Designing a nanobody against a PqqD family protein

A surface that mixes hydrophobic side chains, exposed backbone and opposite charges asks a binder to bury the first, hydrogen-bond to the second and find partners for the third, all in one pose. Our site, on a PqqD family protein from Sphingomonadales, poses this problem across helices, a strand and a short loop.

Target sequence: MIVTEKCPSAYVETEIDGESVLMKLSDGKFYSLRDSGLAIWTAIDGVRDRDAIVTVVADDYDVAPGDVEADVLAFINSLTDAGLIAERRLS

Starting nanobody: QVQLQESGGGLVQAGGSLRLSCAASGTEITIDKVGWYRQAPGKEREFVATIELLNRKSYADSVKGRFTISRDNAKNTVYLQMNSLKPEDTAVYYCAVLLFKDIDLYYWGQGTQVTVSS

Backbone model:
């Protein structure tokens, strides 16, 4: 089972009025998470795999998981490419 | 670099309909939100509609019930269906996207003219 987890040593996070702002420590770049992006970020808990993340955010938004799966996975890949999250194999 | 191409504008009589399209290209970064904004001569640009990555939609009060924002499942194109058009809807319509990566960065298209005659 491959779970998705945040890499808190890579960034500083500040929450302001429904937005999370991340500053990546290695290069000082900022990332803004709000609305759909924040919902996906919030669902990354180190326990859920990708499919579980898609399911939970689709349920929260009252949409079919198949309708948003590709977009959610692409967003997760963007977070991984930025070094903000990683995937970890359990056991 | 994100490139946005609006299309579908034109001249239409009051009560008519138009469908605007916004095609996004040149990005490997997932688009979080796409919106339509409009600017009439001598006025500030104003919000019309947005659609989020997870398909939540928002509309300005002035267009609710008449305009519908939608997205192609291929995710390259966002549409604005404009029905029951009024002369007050005359404006240049701009597509804008918010990318995950930048706090204050919206990418804007060049705009498409919508003119509603009485």
């Amino acid at each position: 089972m491959i779970v998705t987890e945040k890499c808190p040593s890579a960034y500083v996070e500040t929450e302001i009025d429904g937005e999370s702002v991340l500053m990546k420590l290695s290069d000082g770049k900022f990332y803004s998470l709000r609305d759909s992006g924040l919902a996906i970020w919030t669902a990354i808990d180190g326990v859920r795999d990708r499919d579980a993340i898609v399911t939970v955010v689709a349920d929260d938004y009252d949409v079919a998981p198949g309708d948003v799966e590709a977009d959610v996975l692409a967003f997760i890949n963007s977070l991984t490419d930025a070094g903000l999250i990683a995937e970890r194999r359990l056991s | 670099q994100v490139q946005l191409q609006e299309s579908g504008g034109g001249l239409v009589q009051a009560g008519g309909s138009l469908r605007l399209s916004c095609a996004a290209s040149g990005t490997e970064i997932t688009i979080d939100k796409v919106g339509w904004y409009r600017q009439a001569p001598g006025k500030e640009r104003e919000f019309v509609a947005t659609i989020e990555l997870l398909n939540r939609k928002s509309y300005a009060d002035s267009v609710k019930g008449r305009f519908t924002i939608s997205r192609d499942n291929a995710k390259n194109t966002v549409y604005l269906q404009m029905n029951s058009l009024k002369p007050e809807d005359t404006a240049v319509y701009y597509c804008a996207v918010l990318l995950f990566k930048d706090i204050d960065l919206y990418y804007w298209g060049q705009g498409t003219q919508v003119t509603v005659s009485s």

Residues are numbered sequentially along each chain, without an antibody numbering scheme. Every structure and outcome here comes from computation, and none has been confirmed by experiment. Each round applies swaps to the best design so far, beginning with the starting nanobody.

Round 1. We begin with D32N+L53V+L98I+F100L. Binder D32 hydrogen-bonds to the backbone of target G37, L53 rests on target D71 and F75, and L98 on target R34. F100 contacts target Y31, L33, F75 and L79 and pairs backbones with S32. What these swaps do to predicted binding is weaken it greatly. No reliable pose emerges, and the blame cannot be assigned to any one swap.

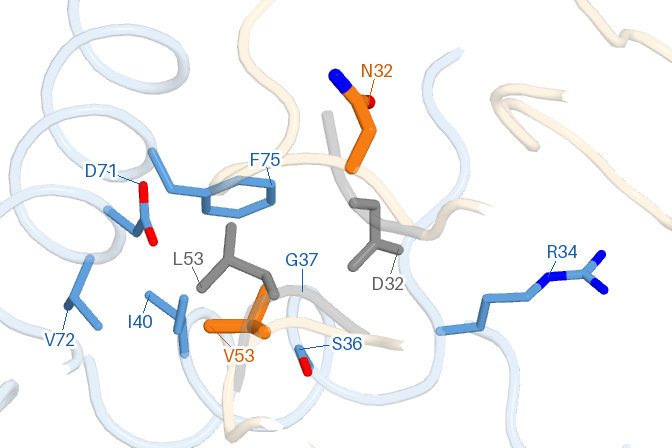
L53V and D32N, laid onto the earlier pose near target R34, G37, D71 and F75, with old side chains gray, new ones orange and target residues blue. Here and below, any dashes link polar atoms that lie close in one sampled model; a bond that most other predictions lack is treated as absent in the text.

Round 2. K33R+L53V changes the CDR1 lysine that forms a salt bridge with target D35, along with the CDR2 leucine on target D71 and F75. This form of the binder is predicted to grip the target far less tightly. Its placement is uncertain. Arginine keeps the charge, so the shorter valine is a suspect, though it is not tested alone.

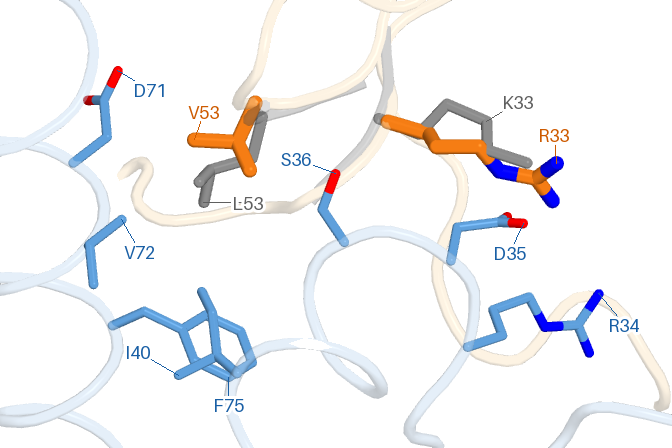
L53V and K33R, laid onto the earlier pose near target D35, D71 and F75.

Round 3. I29F replaces a CDR1 residue with no steady target contact. What the variant does to modelled binding, relative to the best design so far, is improve it. The phenylalanine has no steady contact either, so the contacts do not explain the gain. We carry I29F forward.

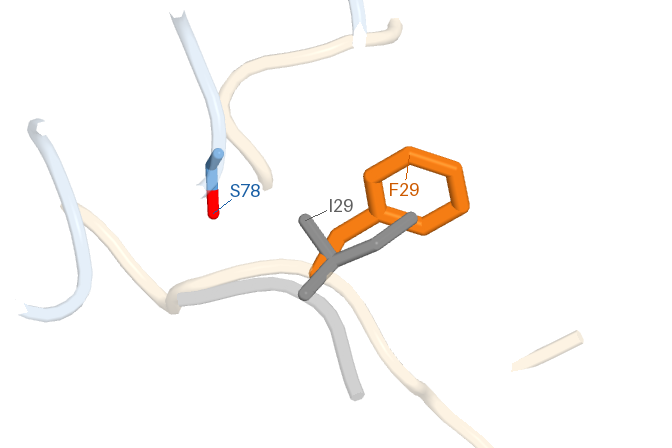
I29F beside target S78.

Round 4. L54F enlarges a CDR2 leucine that lies against target S36, V57, Y61 and V68, its backbone hydrogen-bonded to S36. If the binder is given this swap, it is predicted to bind worse. No pose is dependable, but the ring may be awkward to fit with these neighbours. We keep leucine.

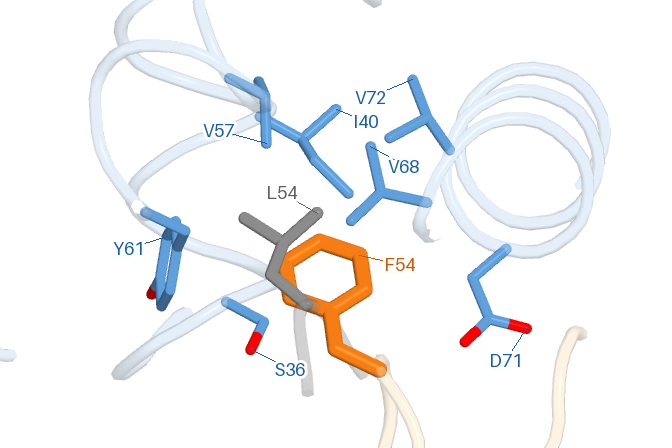
L54F among target S36, V57, Y61 and V68.

Round 5. L54G removes that same side chain from the patch around target V57, Y61 and V68. Its expected effect is to weaken binding greatly. The binder finds no settled position, plausibly because glycine leaves the hydrophobic patch uncovered and loosens the loop.

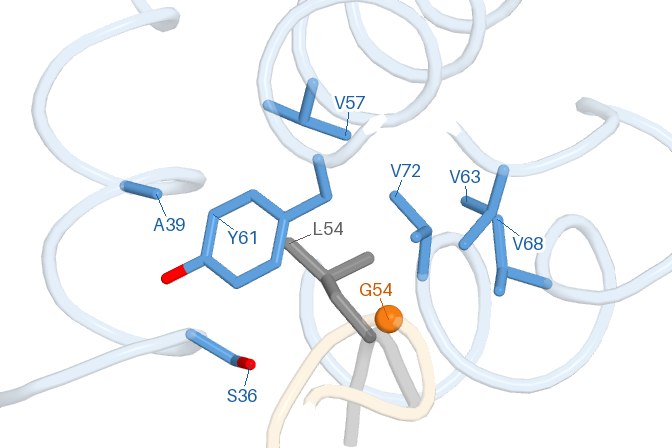
L54G, laid onto the earlier pose near target S36, V57, Y61 and V68.

Round 6. F100Y adds a hydroxyl to the CDR3 ring that touches target Y31, L33, F75, S78 and L79. The F100Y form is computed to hold the target far less tightly. There is no trustworthy pose to inspect. A buried hydroxyl needs a partner, and this arrangement may offer no good one.

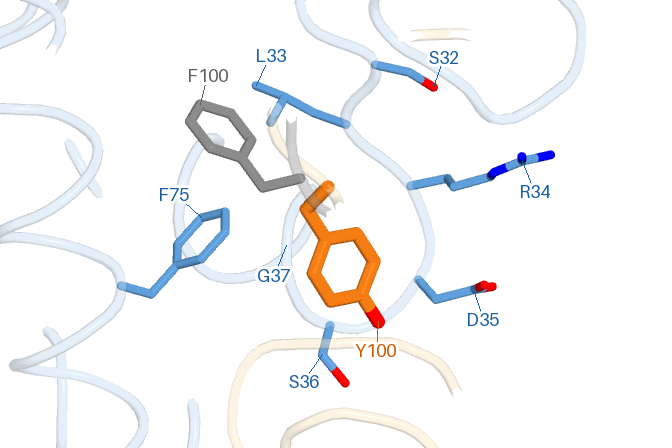
F100Y near target S32, L33, G37 and F75.

Round 7. L53T alters the leucine now lying on target D71, V72 and F75. Relative to the best design so far, it sharply reduces predicted binding. The pose is again unresolved. Threonine is short, polar and branched near the backbone, probably a poor cover for this largely nonpolar helix face.

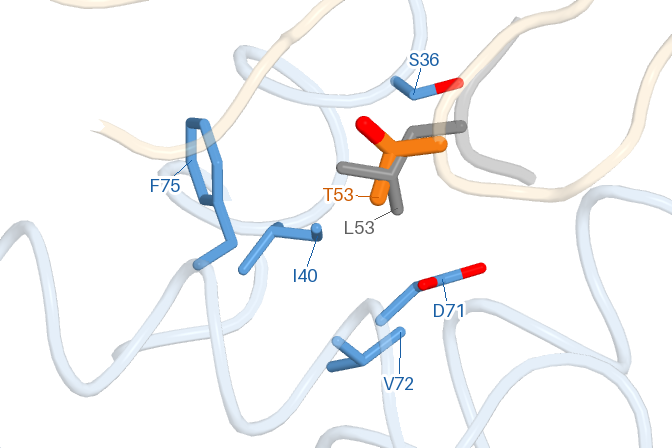
L53T near target D71, V72 and F75.

Round 8. L98R+D102G changes two CDR3 residues: L98 leans on target R34, while D102 only grazes target S32. Given this pair, the binder is expected to bind better. R98 still lies against R34, despite their like charges, and adds a salt bridge to target D35. G102 pairs its backbone with those of target F30 and S32, although binder D32 loses its bond to target G37. Either the charge pair or the strand pairing could account for the gain, and both swaps go forward.

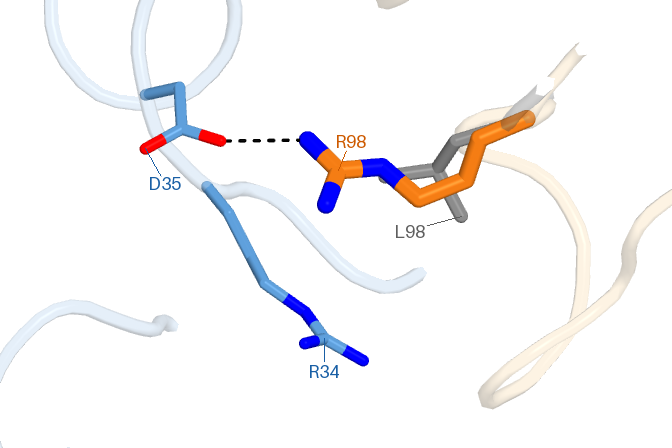
L98R beside target R34 and D35.

Round 9. Next comes F29L+D32P+L53N+F100I. Binder F29 now touches target Y31, D32 brushes target S32 and R34, and L53 and F100 occupy their places around target F75. What this set does to modelled binding is weaken it severely. No convincing pose results. Removing two rings, adding a polar residue and constraining the backbone with proline are all possible causes.

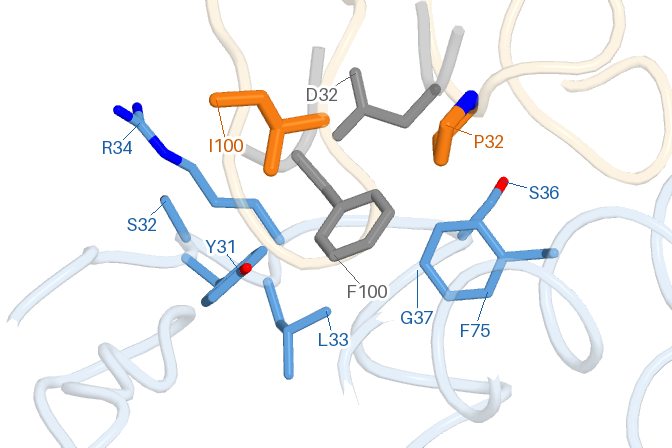
F100I and D32P, laid onto the earlier pose near target Y31, S32, R34 and F75.

Round 10. L54F is applied to the updated binder, whose leucine still sits on target S36, V57, Y61 and V68. This form is predicted to grip less tightly. The ring reaches further, to target I40, D71 and V72, and the backbone hydrogen bond moves from target S36 to D71. Meanwhile binder K33 loses its salt bridge to target D35, and E52 its bond to the target S36 backbone. The extra packing appears to come at its neighbours' expense.

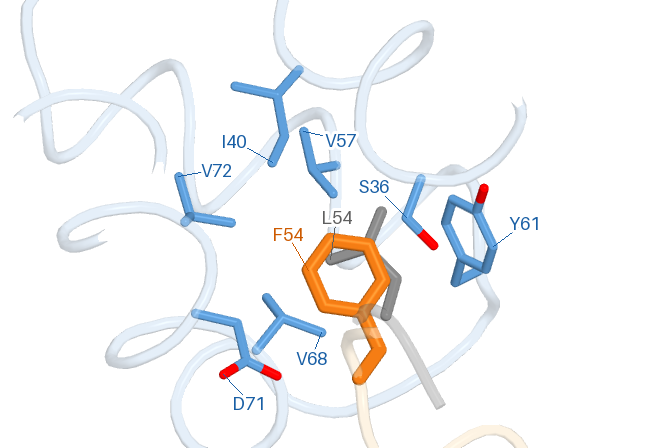
L54F among target S36, I40, Y61, D71 and V72.

Round 11. T30A+L54F combines that leucine swap with one in CDR1, where T30 touches target F75 and hydrogen-bonds to target S78 and the A74 backbone. The variant reduces computed binding by a large margin. F54 sits as in round 10, with the same losses nearby. A30 keeps F75 and bonds to S78 through its backbone, but loses A74. Since L54F alone costs less, the threonine hydroxyl seems useful in this setting.

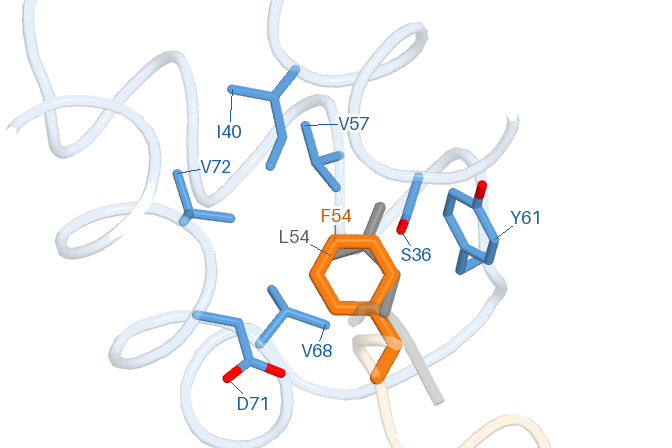
L54F near target V57, Y61, V68 and D71.

Round 12. F100Y is now applied where F100 contacts target Y31, L33, F75, S78 and L79. With it, the binder is computed to bind worse. Y100 keeps the backbone pairing with target S32 and hydrogen-bonds to S78, but leaves L79, while binder T30 loses its bonds to target A74 and S78. The tyrosine may be competing with T30 for S78.

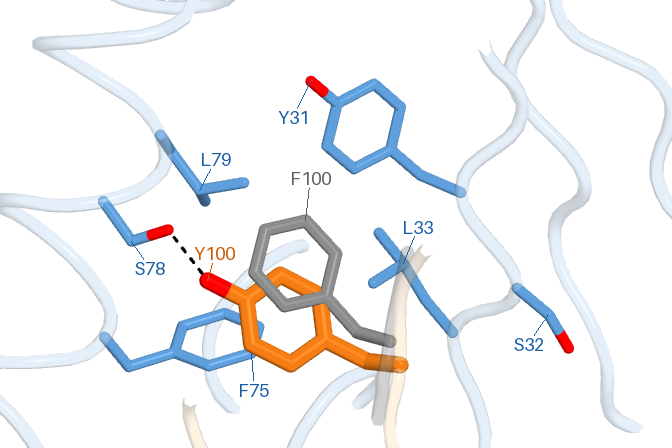
F100Y among target Y31, L33, F75, S78 and L79.

Round 13. R98T+G102E replaces the arginine on target R34 and D35 and the glycine paired with target F30 and S32. The predicted effect is much weaker binding. T98 makes no steady contact, E102 pairs only with F30, and binder F100 loses its backbone pairing with target S32. This supports the value of the round 8 pair without separating its members.

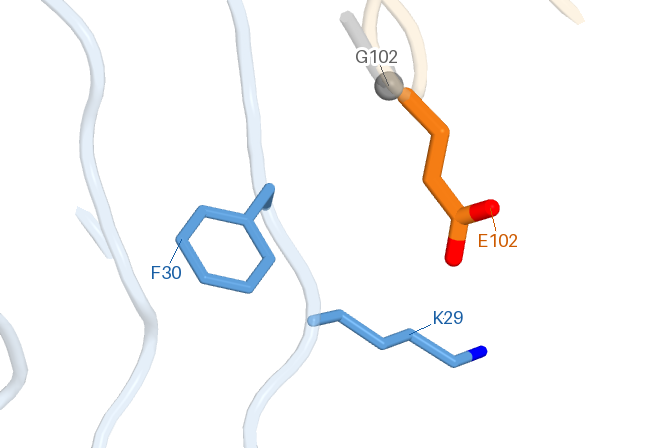
G102E beside target K29 and F30.

Round 14. V34T changes a binder residue with no steady target contact. The V34T form is expected to grip less tightly. Threonine makes no steady contact either, yet binder F29 leaves target Y31 and T30 loses its bond to target A74. The valine may support CDR1 from within.

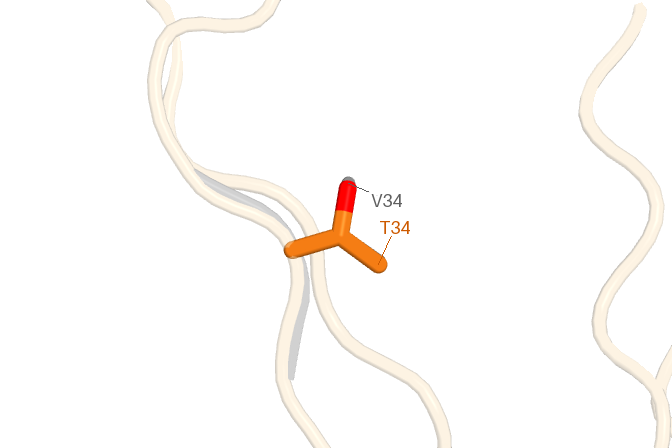
V34T, with no target residue close enough to be drawn.

Round 15. D104Y replaces the CDR3 aspartate that forms a salt bridge with target R34. Compared with the best design so far, it greatly reduces modelled binding. No pose can be trusted. Losing the acid may leave target R34 and binder R98 poorly compensated, though tyrosine's bulk could also interfere.

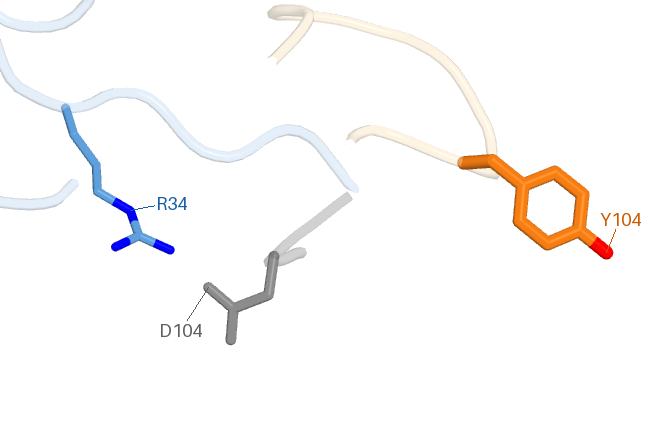
D104Y, laid onto the earlier pose beside target R34.

Round 16. L53M puts a longer, flexible chain in place of the leucine on target D71, V72 and F75. Given this swap, the binder is predicted to bind worse. M53 gains target S36 but drops V72, and binder L54 loses target V57 and its backbone bond to S36. Methionine seems to unsettle the adjacent leucine.

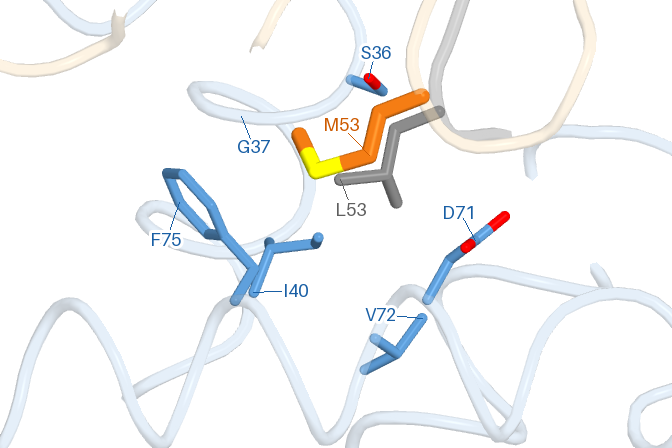
L53M among target S36, D71, V72 and F75.

Round 17. In T30A+L53M+L54F+F100Y, the outgoing T30, L53 and F100 all touch target F75, while L54 covers target V57, Y61 and V68. What the combination does to predicted binding is strengthen it, although every member has appeared in a losing variant. M53 reaches target I40, and F54 takes its broader seat. Y100 now lies along target L33, R34, G37 and F75, hydrogen-bonding to the G37 backbone. Binder F29 gains target F75, S78 and L79, the latter two formerly touched by F100, while A30 stays on F75. The gain probably comes from joint repacking, with the tyrosine finding a new partner and making room for F29. All four swaps go forward, despite the loss of binder K33's salt bridge to target D35.

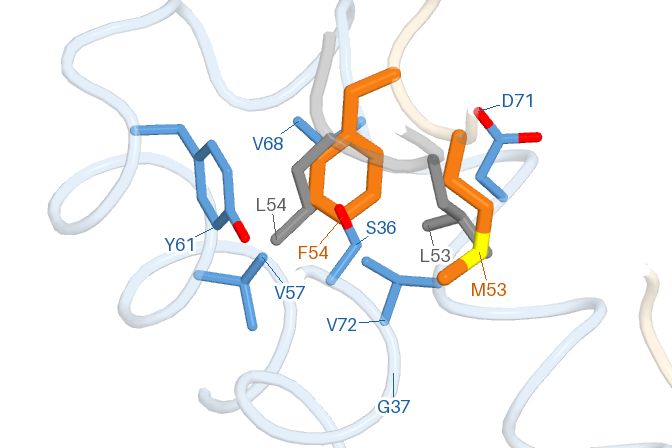
L54F and L53M near target S36, V57, Y61, D71 and V72.

Round 18. E52K reverses the charge of a CDR2 glutamate that sits close to the likewise negative target D35. The E52K form is computed to grip more tightly. K52 forms a salt bridge with D35, as does binder R56, and Y100 adds a bond to the backbone of target R34. Turning repulsion into attraction is the likely reason, and we keep the swap.

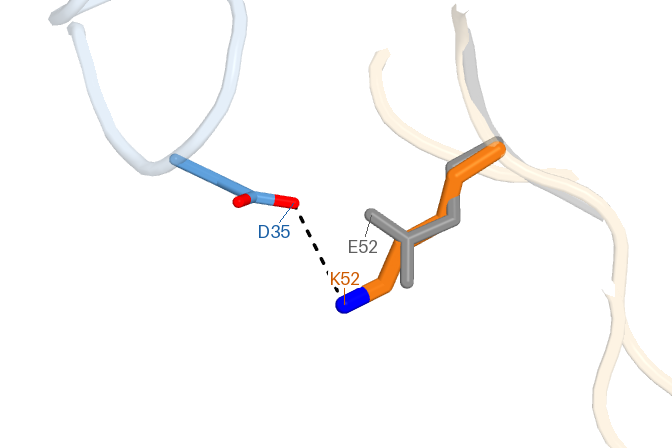
E52K beside target D35.

Round 19. F29W enlarges the ring lying on target Y31, F75, S78, L79 and A82. Relative to the best design so far, it reduces predicted binding. Tryptophan touches the same residues, while binder L99 loses a backbone hydrogen bond to target R34. The added bulk seems to reach nothing new and may nudge CDR3. We keep phenylalanine.

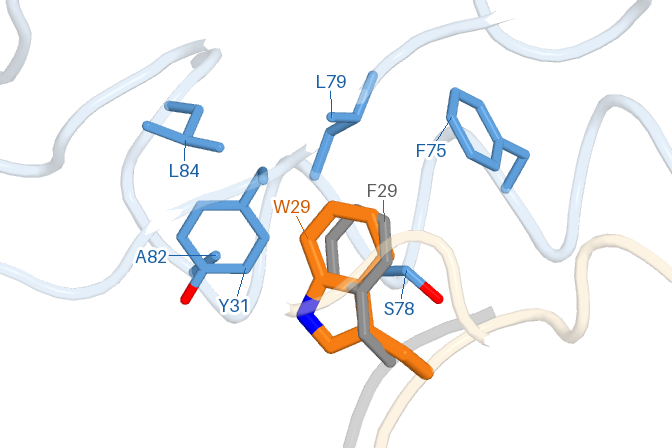
F29W among target Y31, F75, S78, L79 and A82.

The best design overall is that of round 18, carrying I29F+T30A+E52K+L53M+L54F+L98R+F100Y+D102G. It is predicted to bind far better than the start, with a confidently modelled interface.

Final sequence: QVQLQESGGGLVQAGGSLRLSCAASGTEFAIDKVGWYRQAPGKEREFVATIKMFNRKSYADSVKGRFTISRDNAKNTVYLQMNSLKPEDTAVYYCAVRLYKGIDLYYWGQGTQVTVSS

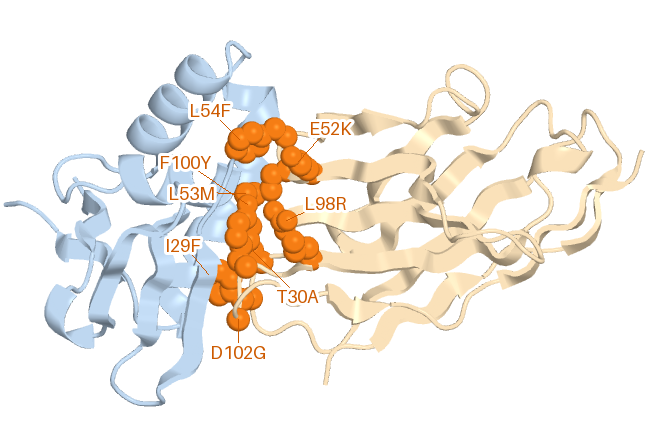
The whole final complex, with the target pale blue, the binder pale orange and side chains that differ from the start as orange spheres.

What does this target want? On its helices, the predictions favor sizeable hydrophobic side chains that fit together: binder F29 over target Y31, F75 and L79, M53 against target I40 and F75, and F54 over target V57, Y61, V68 and V72. Binder Y100 lies alongside, hydrogen-bonded to the target backbone at R34 and G37. A30, M53, F54 and Y100 are favored as a set, since the smaller subsets tried all lower predicted binding.

Along the target strand, the predictions favor backbone pairing from binder positions 100 and 102 to target F30 and S32, with glycine at 102, tested together with R98. At the loop they favor positive binder residues, K52 and R56, facing target D35, and keeping binder D104, whose partner when tested is target R34. They argue against an acid at binder position 52 in the final arrangement, short or polar side chains at 53, glycine at 54, tryptophan at 29 and threonine in place of the supporting V34.